User: An asparagine sits in a loop beside a hydrophobic patch on my target, a PqqD family protein from Thermococcus.

The target sequence: MEESLLFSPFYKPKIKPLHIISYSDYALCYDYSTGRIFTVNKMGELVLKYSNGSLTIKEIANYVKKDIDEEIDIEIITKDILEFIKHLSKLGLLQNDKEACE

The starting nanobody: QVQLQESGGGLVQAGGSLRLSCAASERISSFLMMGWFRQGPGKEREFAAAIIISDGFTYYADSVKGRFTISRDNDKNTVYLQMNSLKPDDTAVYYCAAVRPSGKPSVNTLEEAEYWGQGTQVTVSS

Backbone model:
Amino acid sequence: MEESLLFSPFYKPKIKPLHIISYSDYALCYDYSTGRIFTVNKMGELVLKYSNGSLTIKEIANYVKKDIDEEIDIEIITKDILEFIKHLSKLGLLQNDKEACE
Amino acid sequence: QVQLQESGGGLVQAGGSLRLSCAASERISSFLMMGWFRQGPGKEREFAAAIIISDGFTYYADSVKGRFTISRDNDKNTVYLQMNSLKPDDTAVYYCAAVRPSGKPSVNTLEEAEYWGQGTQVTVSS
């Protein structure tokens, strides 16, 4: 049920505010609301950059593919990003991962 | 098949020091991060310390900050936890944990580590 929103082609993930410090191989993230410290890898950091509530997962995948300059199947990247967004949702790091009430 | 083996635990007087070792069965440079958790009697397992293997960046739980130091020796495939100014509340089983890098977008937390050691007992007497 909750995963159905994340599978929508119109869903536009928005990450909640984080303090992010970029390093060469990873980014260190601090969640102000919980005090949690975690890392994302460079590809995850790139996805966070585009998770601003304005882009669908497919649009994010297109930007990521262009940024990494690799010949990887767009459908593989899209699936990997969806799994990452689901992981962020599980961790409570998305602002807009719940279905709207009617 | 990765194995993590902790050693260096034991009985120590309050105010004393111990150094824990975690030896990996493969090069630790293959991991993204390693670290230590601990579980005291009747308590949930809690994070203690972590090190990012590639650059040596470290971070700690508030309860151990300033007293514990995590470090690594890539040549010996080992991560260490130097524990100073030990208190009875530090009595716990200490577990080593490790996380691998991923070629996909990933969130990395030691709480979700794939590899765990069997633990080593540290007992701090008053």

How do they meet?

Expert: The binder's CDR3 loop hydrogen-bonds to that asparagine, target Asn41, and covers the patch around Phe84. CDR2 lies against target Tyr26, Leu28 and Ile37. Numbering is sequential along each chain, not an antibody scheme. Every structure and outcome here is computed, with nothing measured in a lab.

User: What does histidine in place of Tyr59, in the binder's CDR2, do?

Expert: It is predicted to diminish binding sharply. Tyrosine rests against target Ile37, whereas the smaller, more polar ring hardly reaches it. The starting nanobody remains the working design.

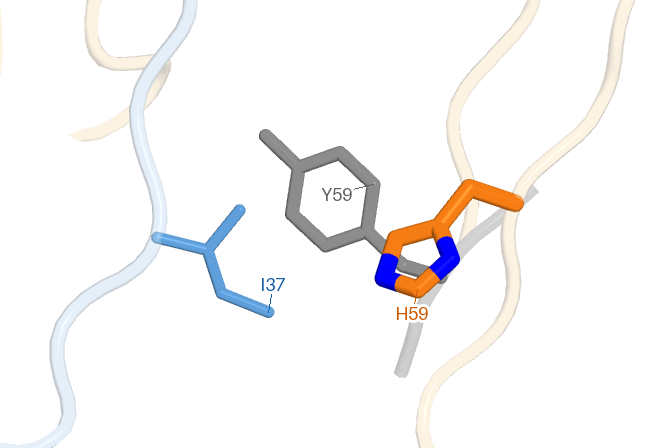
Histidine in place of Tyr59 by target Ile37, with the old side chain gray, the new orange and the target blue. Here and below, any dashes link polar atoms that lie close in one sampled model; the description keeps to bonds found in a majority of the models.

User: And asparagine in place of Lys104, in CDR3?

Expert: The predicted effect is positive. Lysine meets target Asp80, forms a salt bridge with Glu83 and bonds to Asn41 through its backbone. Asparagine hydrogen-bonds to Asn41 and touches Met43, while binder Pro105 gains target Asp80 and Ile81. Closer seating may outweigh the lost salt bridge. This becomes the working design.

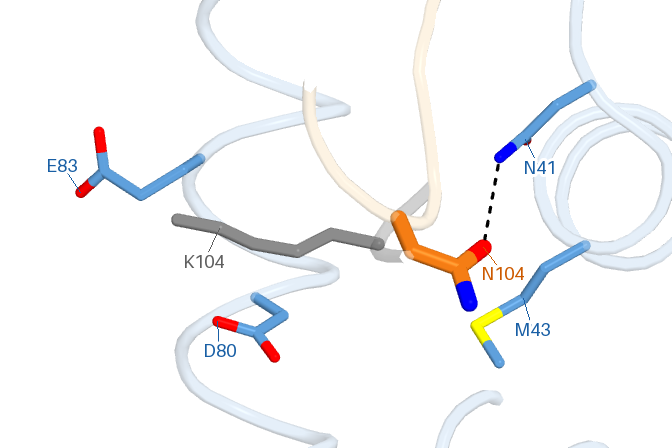
Asparagine in place of Lys104, with target Asn41, Met43, Asp80 and Glu83.

User: Leucine in place of Tyr59?

Expert: This mutation is predicted to diminish binding. Leucine keeps target Ile37 and adds Leu28, but binder Met33 loses target Thr39. Extra hydrophobic contact at 59 is apparently not enough, and tyrosine stays.

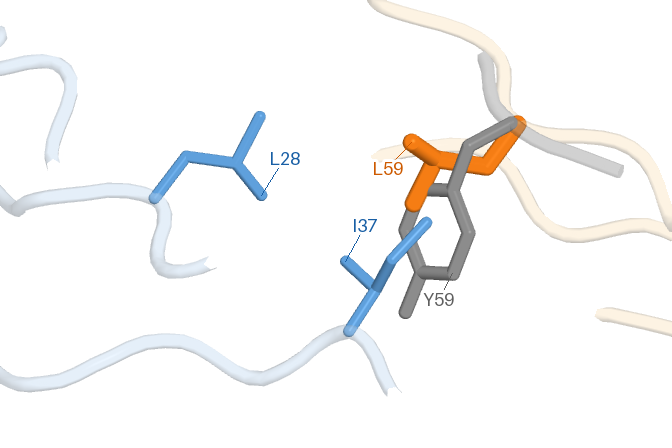
Leucine in place of Tyr59, with target Leu28 and Ile37.

User: Aspartate in place of Phe57, with alanine in place of Pro105?

Expert: The predicted effect is strongly negative, with no reliable pose. Phe57 covers target Leu28, and Pro105 nestles among target Met43, Val47, Ile81 and Phe84. Both mutations remove hydrophobic surface, so either could be responsible.

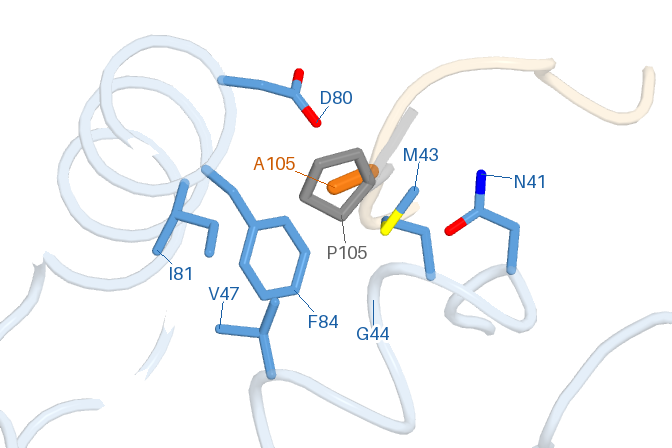
Alanine in place of Pro105, with target Met43, Val47, Ile81 and Phe84.

User: What about asparagine in place of Phe57?

Expert: Predicted binding is essentially unchanged. Asparagine trades target Leu28 for contact with Tyr23 and a hydrogen bond to Tyr26, perhaps an even exchange. The working design keeps phenylalanine.

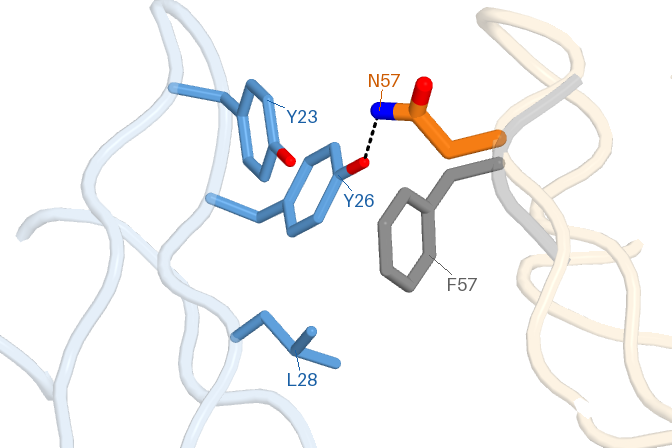
Asparagine in place of Phe57, with target Tyr23, Tyr26 and Leu28.

User: Methionine in place of Asp55, plus glutamine in place of Tyr59?

Expert: Together they are predicted to boost binding. Methionine gives up aspartate's hydrogen bond to target Tyr26 but lies against both Tyr23 and Tyr26. Glutamine keeps tyrosine's contact with target Ile37 and adds hydrogen bonds to Arg36 and the backbone of Gly35 and Ile37, as suits an amide beside a strand. Binder Phe47, in the framework, also reaches target Arg36. Neither mutation can be credited alone, and both enter the working design.

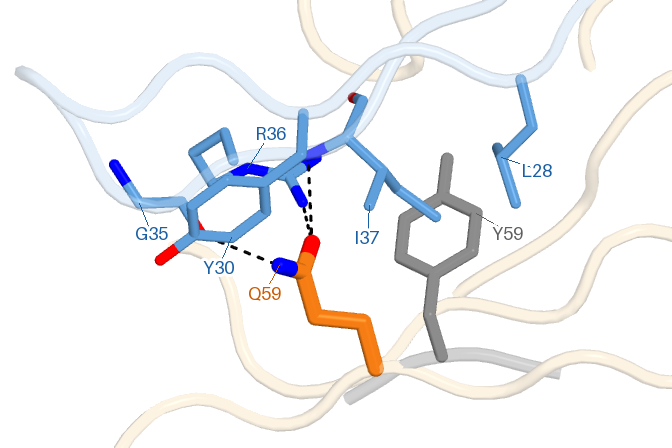
Glutamine in place of Tyr59, with target Gly35, Arg36 and Ile37.

User: Valine in place of Gln59, and leucine in place of Pro105?

Expert: This variant is predicted to diminish binding greatly. Valine touches target Ile37 but cannot make glutamine's hydrogen bonds. Leucine retains most of proline's partners but loses target Val47. Their shares of the loss are unclear.

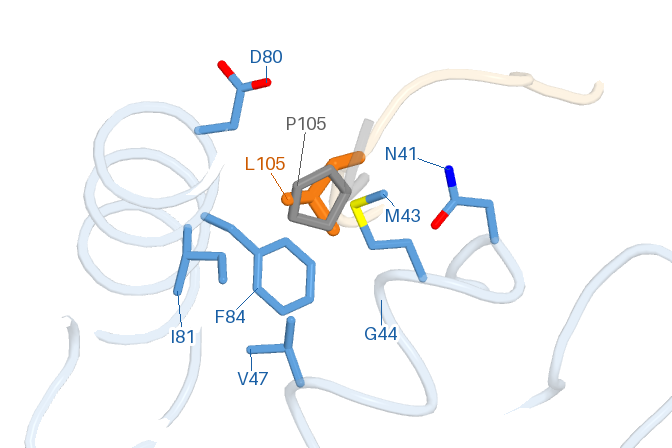
Leucine in place of Pro105, with target Met43, Val47, Ile81 and Phe84.

User: Threonine in place of Glu112, in CDR3?

Expert: The predicted effect is large and negative, and the pose becomes uncertain. Glutamate hydrogen-bonds to target His87, pairs with Lys90 and leans on Leu91. Threonine probably lacks the necessary reach and charge.

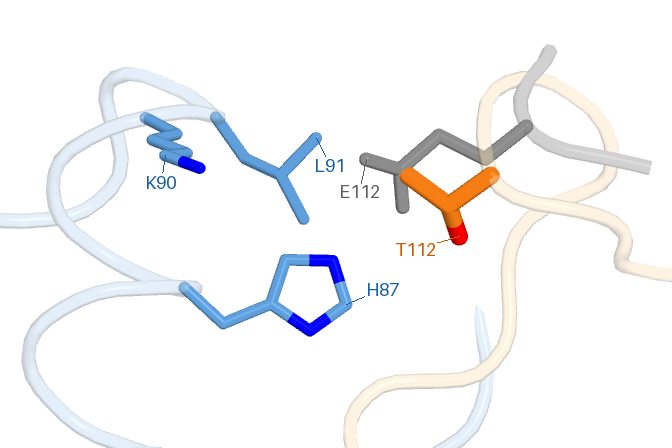
Threonine in place of Glu112, with target His87, Lys90 and Leu91.

User: And proline in place of Glu112?

Expert: It too is predicted to diminish binding steeply. Proline only grazes target Leu91, losing the bonds to His87 and Lys90, which again suggests a need for a long, acidic side chain.

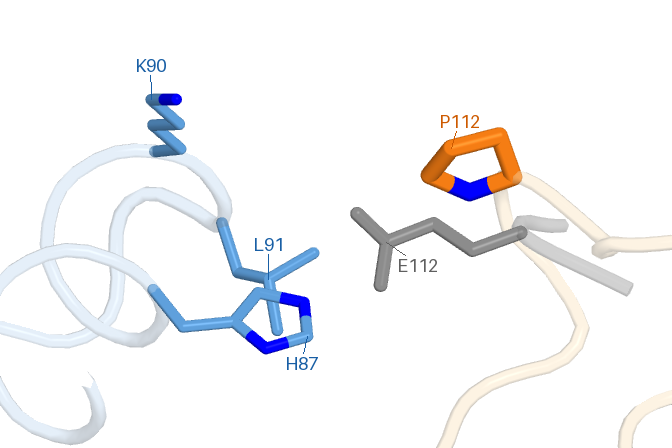
Proline in place of Glu112, with target His87, Lys90 and Leu91.

User: Tyrosine in place of Gln59, with lysine in place of Gly103?

Expert: The pair has a strongly negative predicted effect. The restored tyrosine just brushes target Ile37, without glutamine's hydrogen bonds. Lysine skims target Asn41, as glycine does, and also Met43. The missing bonds are a plausible cause, but lysine could contribute.

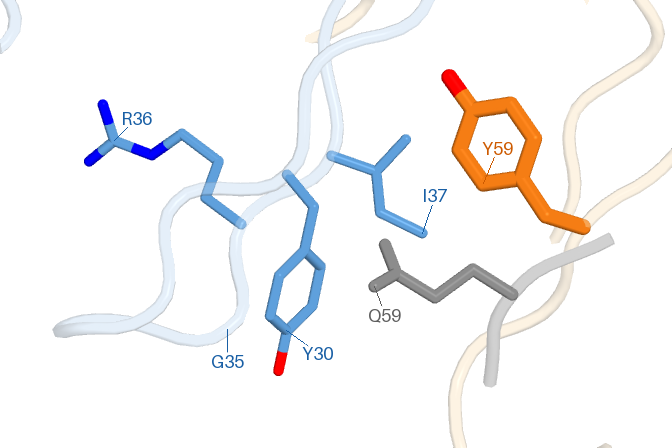
Tyrosine in place of Gln59, with target Gly35, Arg36 and Ile37.

User: Leucine in place of Ser106, and threonine in place of Val107?

Expert: These are predicted to diminish binding severely, leaving no dependable pose. Ser106 bonds through its backbone to target Asn41, and Val107 sits among target Phe38, Val40, Phe84, His87, Leu88 and Leu91. Leucine might crowd the loop, or threonine might bury a hydroxyl in nonpolar surroundings.

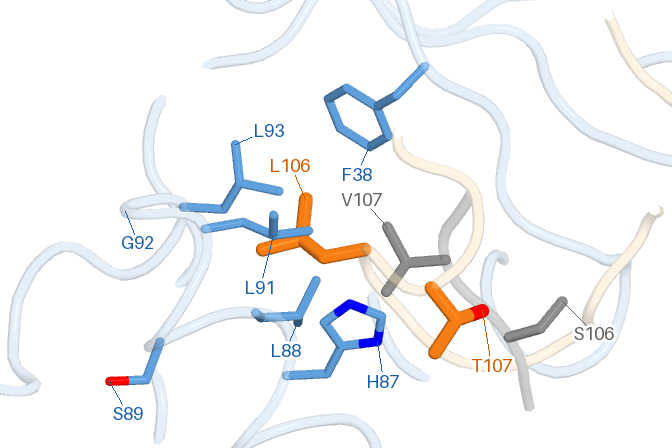
Leucine in place of Ser106 and threonine in place of Val107, laid onto the earlier pose, with target Phe38, His87, Leu88 and Leu91.

User: Lysine in place of Pro105?

Expert: A large negative effect is predicted. Proline fills the pocket around target Met43, Val47 and Phe84, while lysine lies outside it, scarcely meeting Asn41. A long, charged chain seems ill suited to that hollow.

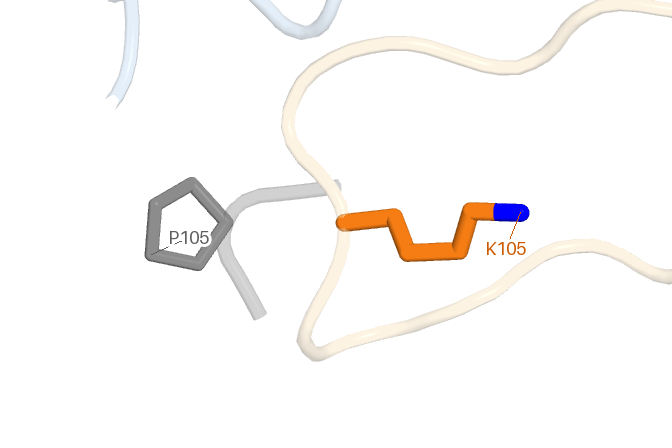
Lysine in place of Pro105, with the old binder laid onto the new pose and no target residue close enough to draw.

User: Phenylalanine in place of Ile52, plus isoleucine in place of Leu110?

Expert: The predicted effect is heavily negative. Phenylalanine keeps target Leu28 and Ile37 but swaps Tyr26 for Thr39, and position 110 loses its faint touch on target Arg36. Binder Gln59 also loses hydrogen bonds. The bulkier ring may displace CDR2, though neither mutation is isolated.

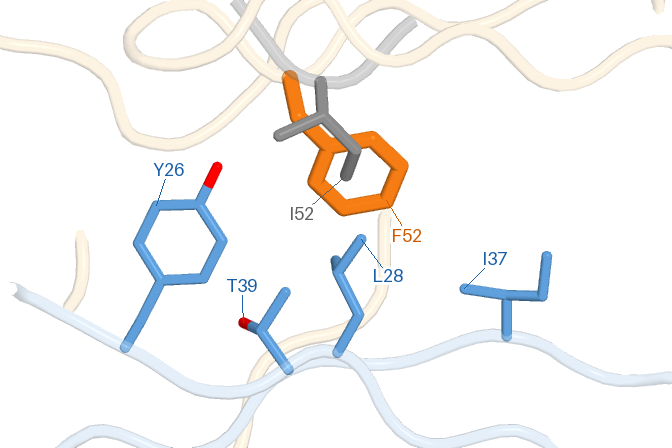
Phenylalanine in place of Ile52, with target Tyr26, Leu28, Ile37 and Thr39.

User: What about lysine in place of Asn104?

Expert: This reversal is predicted to diminish binding greatly. No trustworthy pose emerges without asparagine's links to target Asn41 and Met43. That agrees with the earlier preference for asparagine, but the contacts don't explain the size of the loss, since the starting design accommodates lysine.

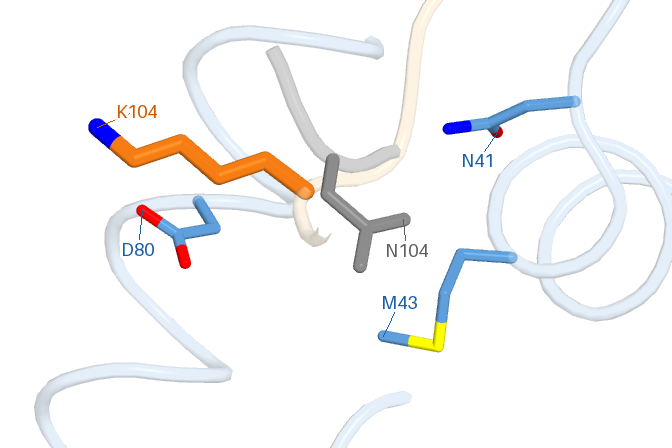
Lysine in place of Asn104, with target Asn41, Met43 and Asp80.

User: Proline in place of Val107?

Expert: Its predicted effect is sharply negative. Proline keeps target Phe38, Phe84, His87 and Leu91 but loses Val40 and Leu88, and binder Asn104 lets go of target Asn41 and Met43. The ring probably fills the pocket less well and strains the loop.

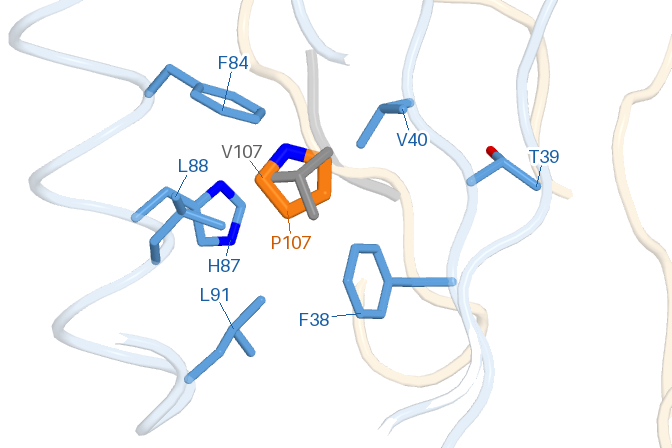
Proline in place of Val107, with target Phe38, Val40, Phe84 and Leu88.

User: Threonine in place of Asn104, with aspartate in place of Glu111?

Expert: The variant is predicted to diminish binding markedly, with no credible pose. Asn104 hydrogen-bonds to target Asn41, and Glu111 forms a salt bridge with target Arg36. Either shorter replacement might fail to reach its partner.

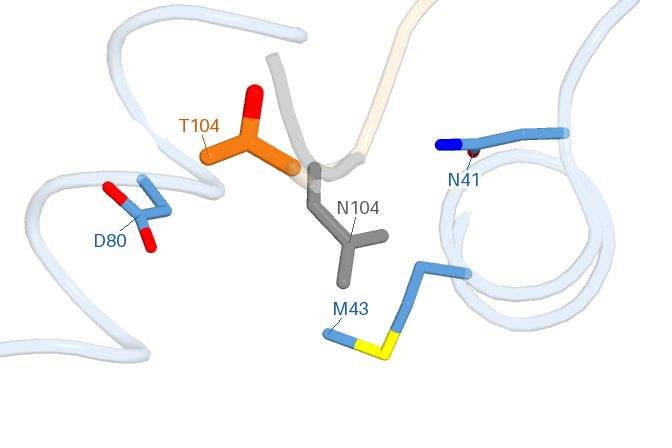
Threonine in place of Asn104, with target Asn41, Met43 and Asp80.

User: Which design is best overall?

Expert: The working design with Met55, Gln59 and Asn104. Its modelled interface is confident, and it is predicted to bind far better than the start.

Its sequence: QVQLQESGGGLVQAGGSLRLSCAASERISSFLMMGWFRQGPGKEREFAAAIIISMGFTQYADSVKGRFTISRDNDKNTVYLQMNSLKPDDTAVYYCAAVRPSGNPSVNTLEEAEYWGQGTQVTVSS

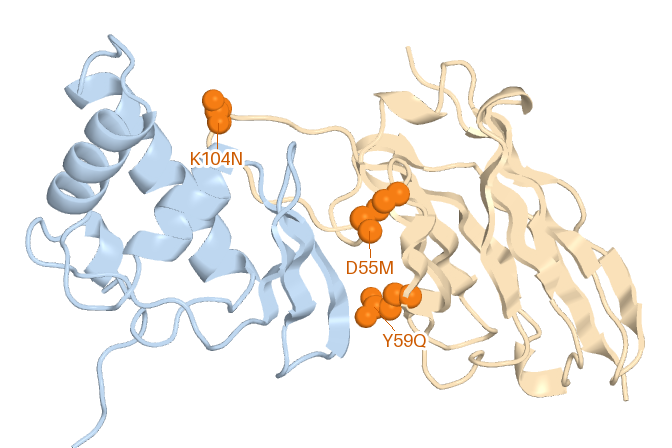
The final complex, target pale blue and binder pale orange, with side chains that differ from the start as orange spheres.

User: What does this target want from a binder?

Expert: In CDR3, the predictions favor compact nonpolar side chains, Pro105 and Val107, in the pockets around target Phe84. They favor Asn104 and the backbone of Ser106 bonding to target Asn41, and a long acid, Glu112, reaching target His87 and Lys90.

In CDR2, they favor Met55 against the target's tyrosines together with Gln59 bonding along the strand at target Ile37. Position 57 accepts phenylalanine or asparagine.

They disfavor lysine at 104 or 105, proline at 107, short uncharged residues at 112, and histidine or leucine at 59. Binder Ile52, Gly103, Ser106, Leu110 and Glu111 change only in paired mutations, so the case for keeping each is less certain.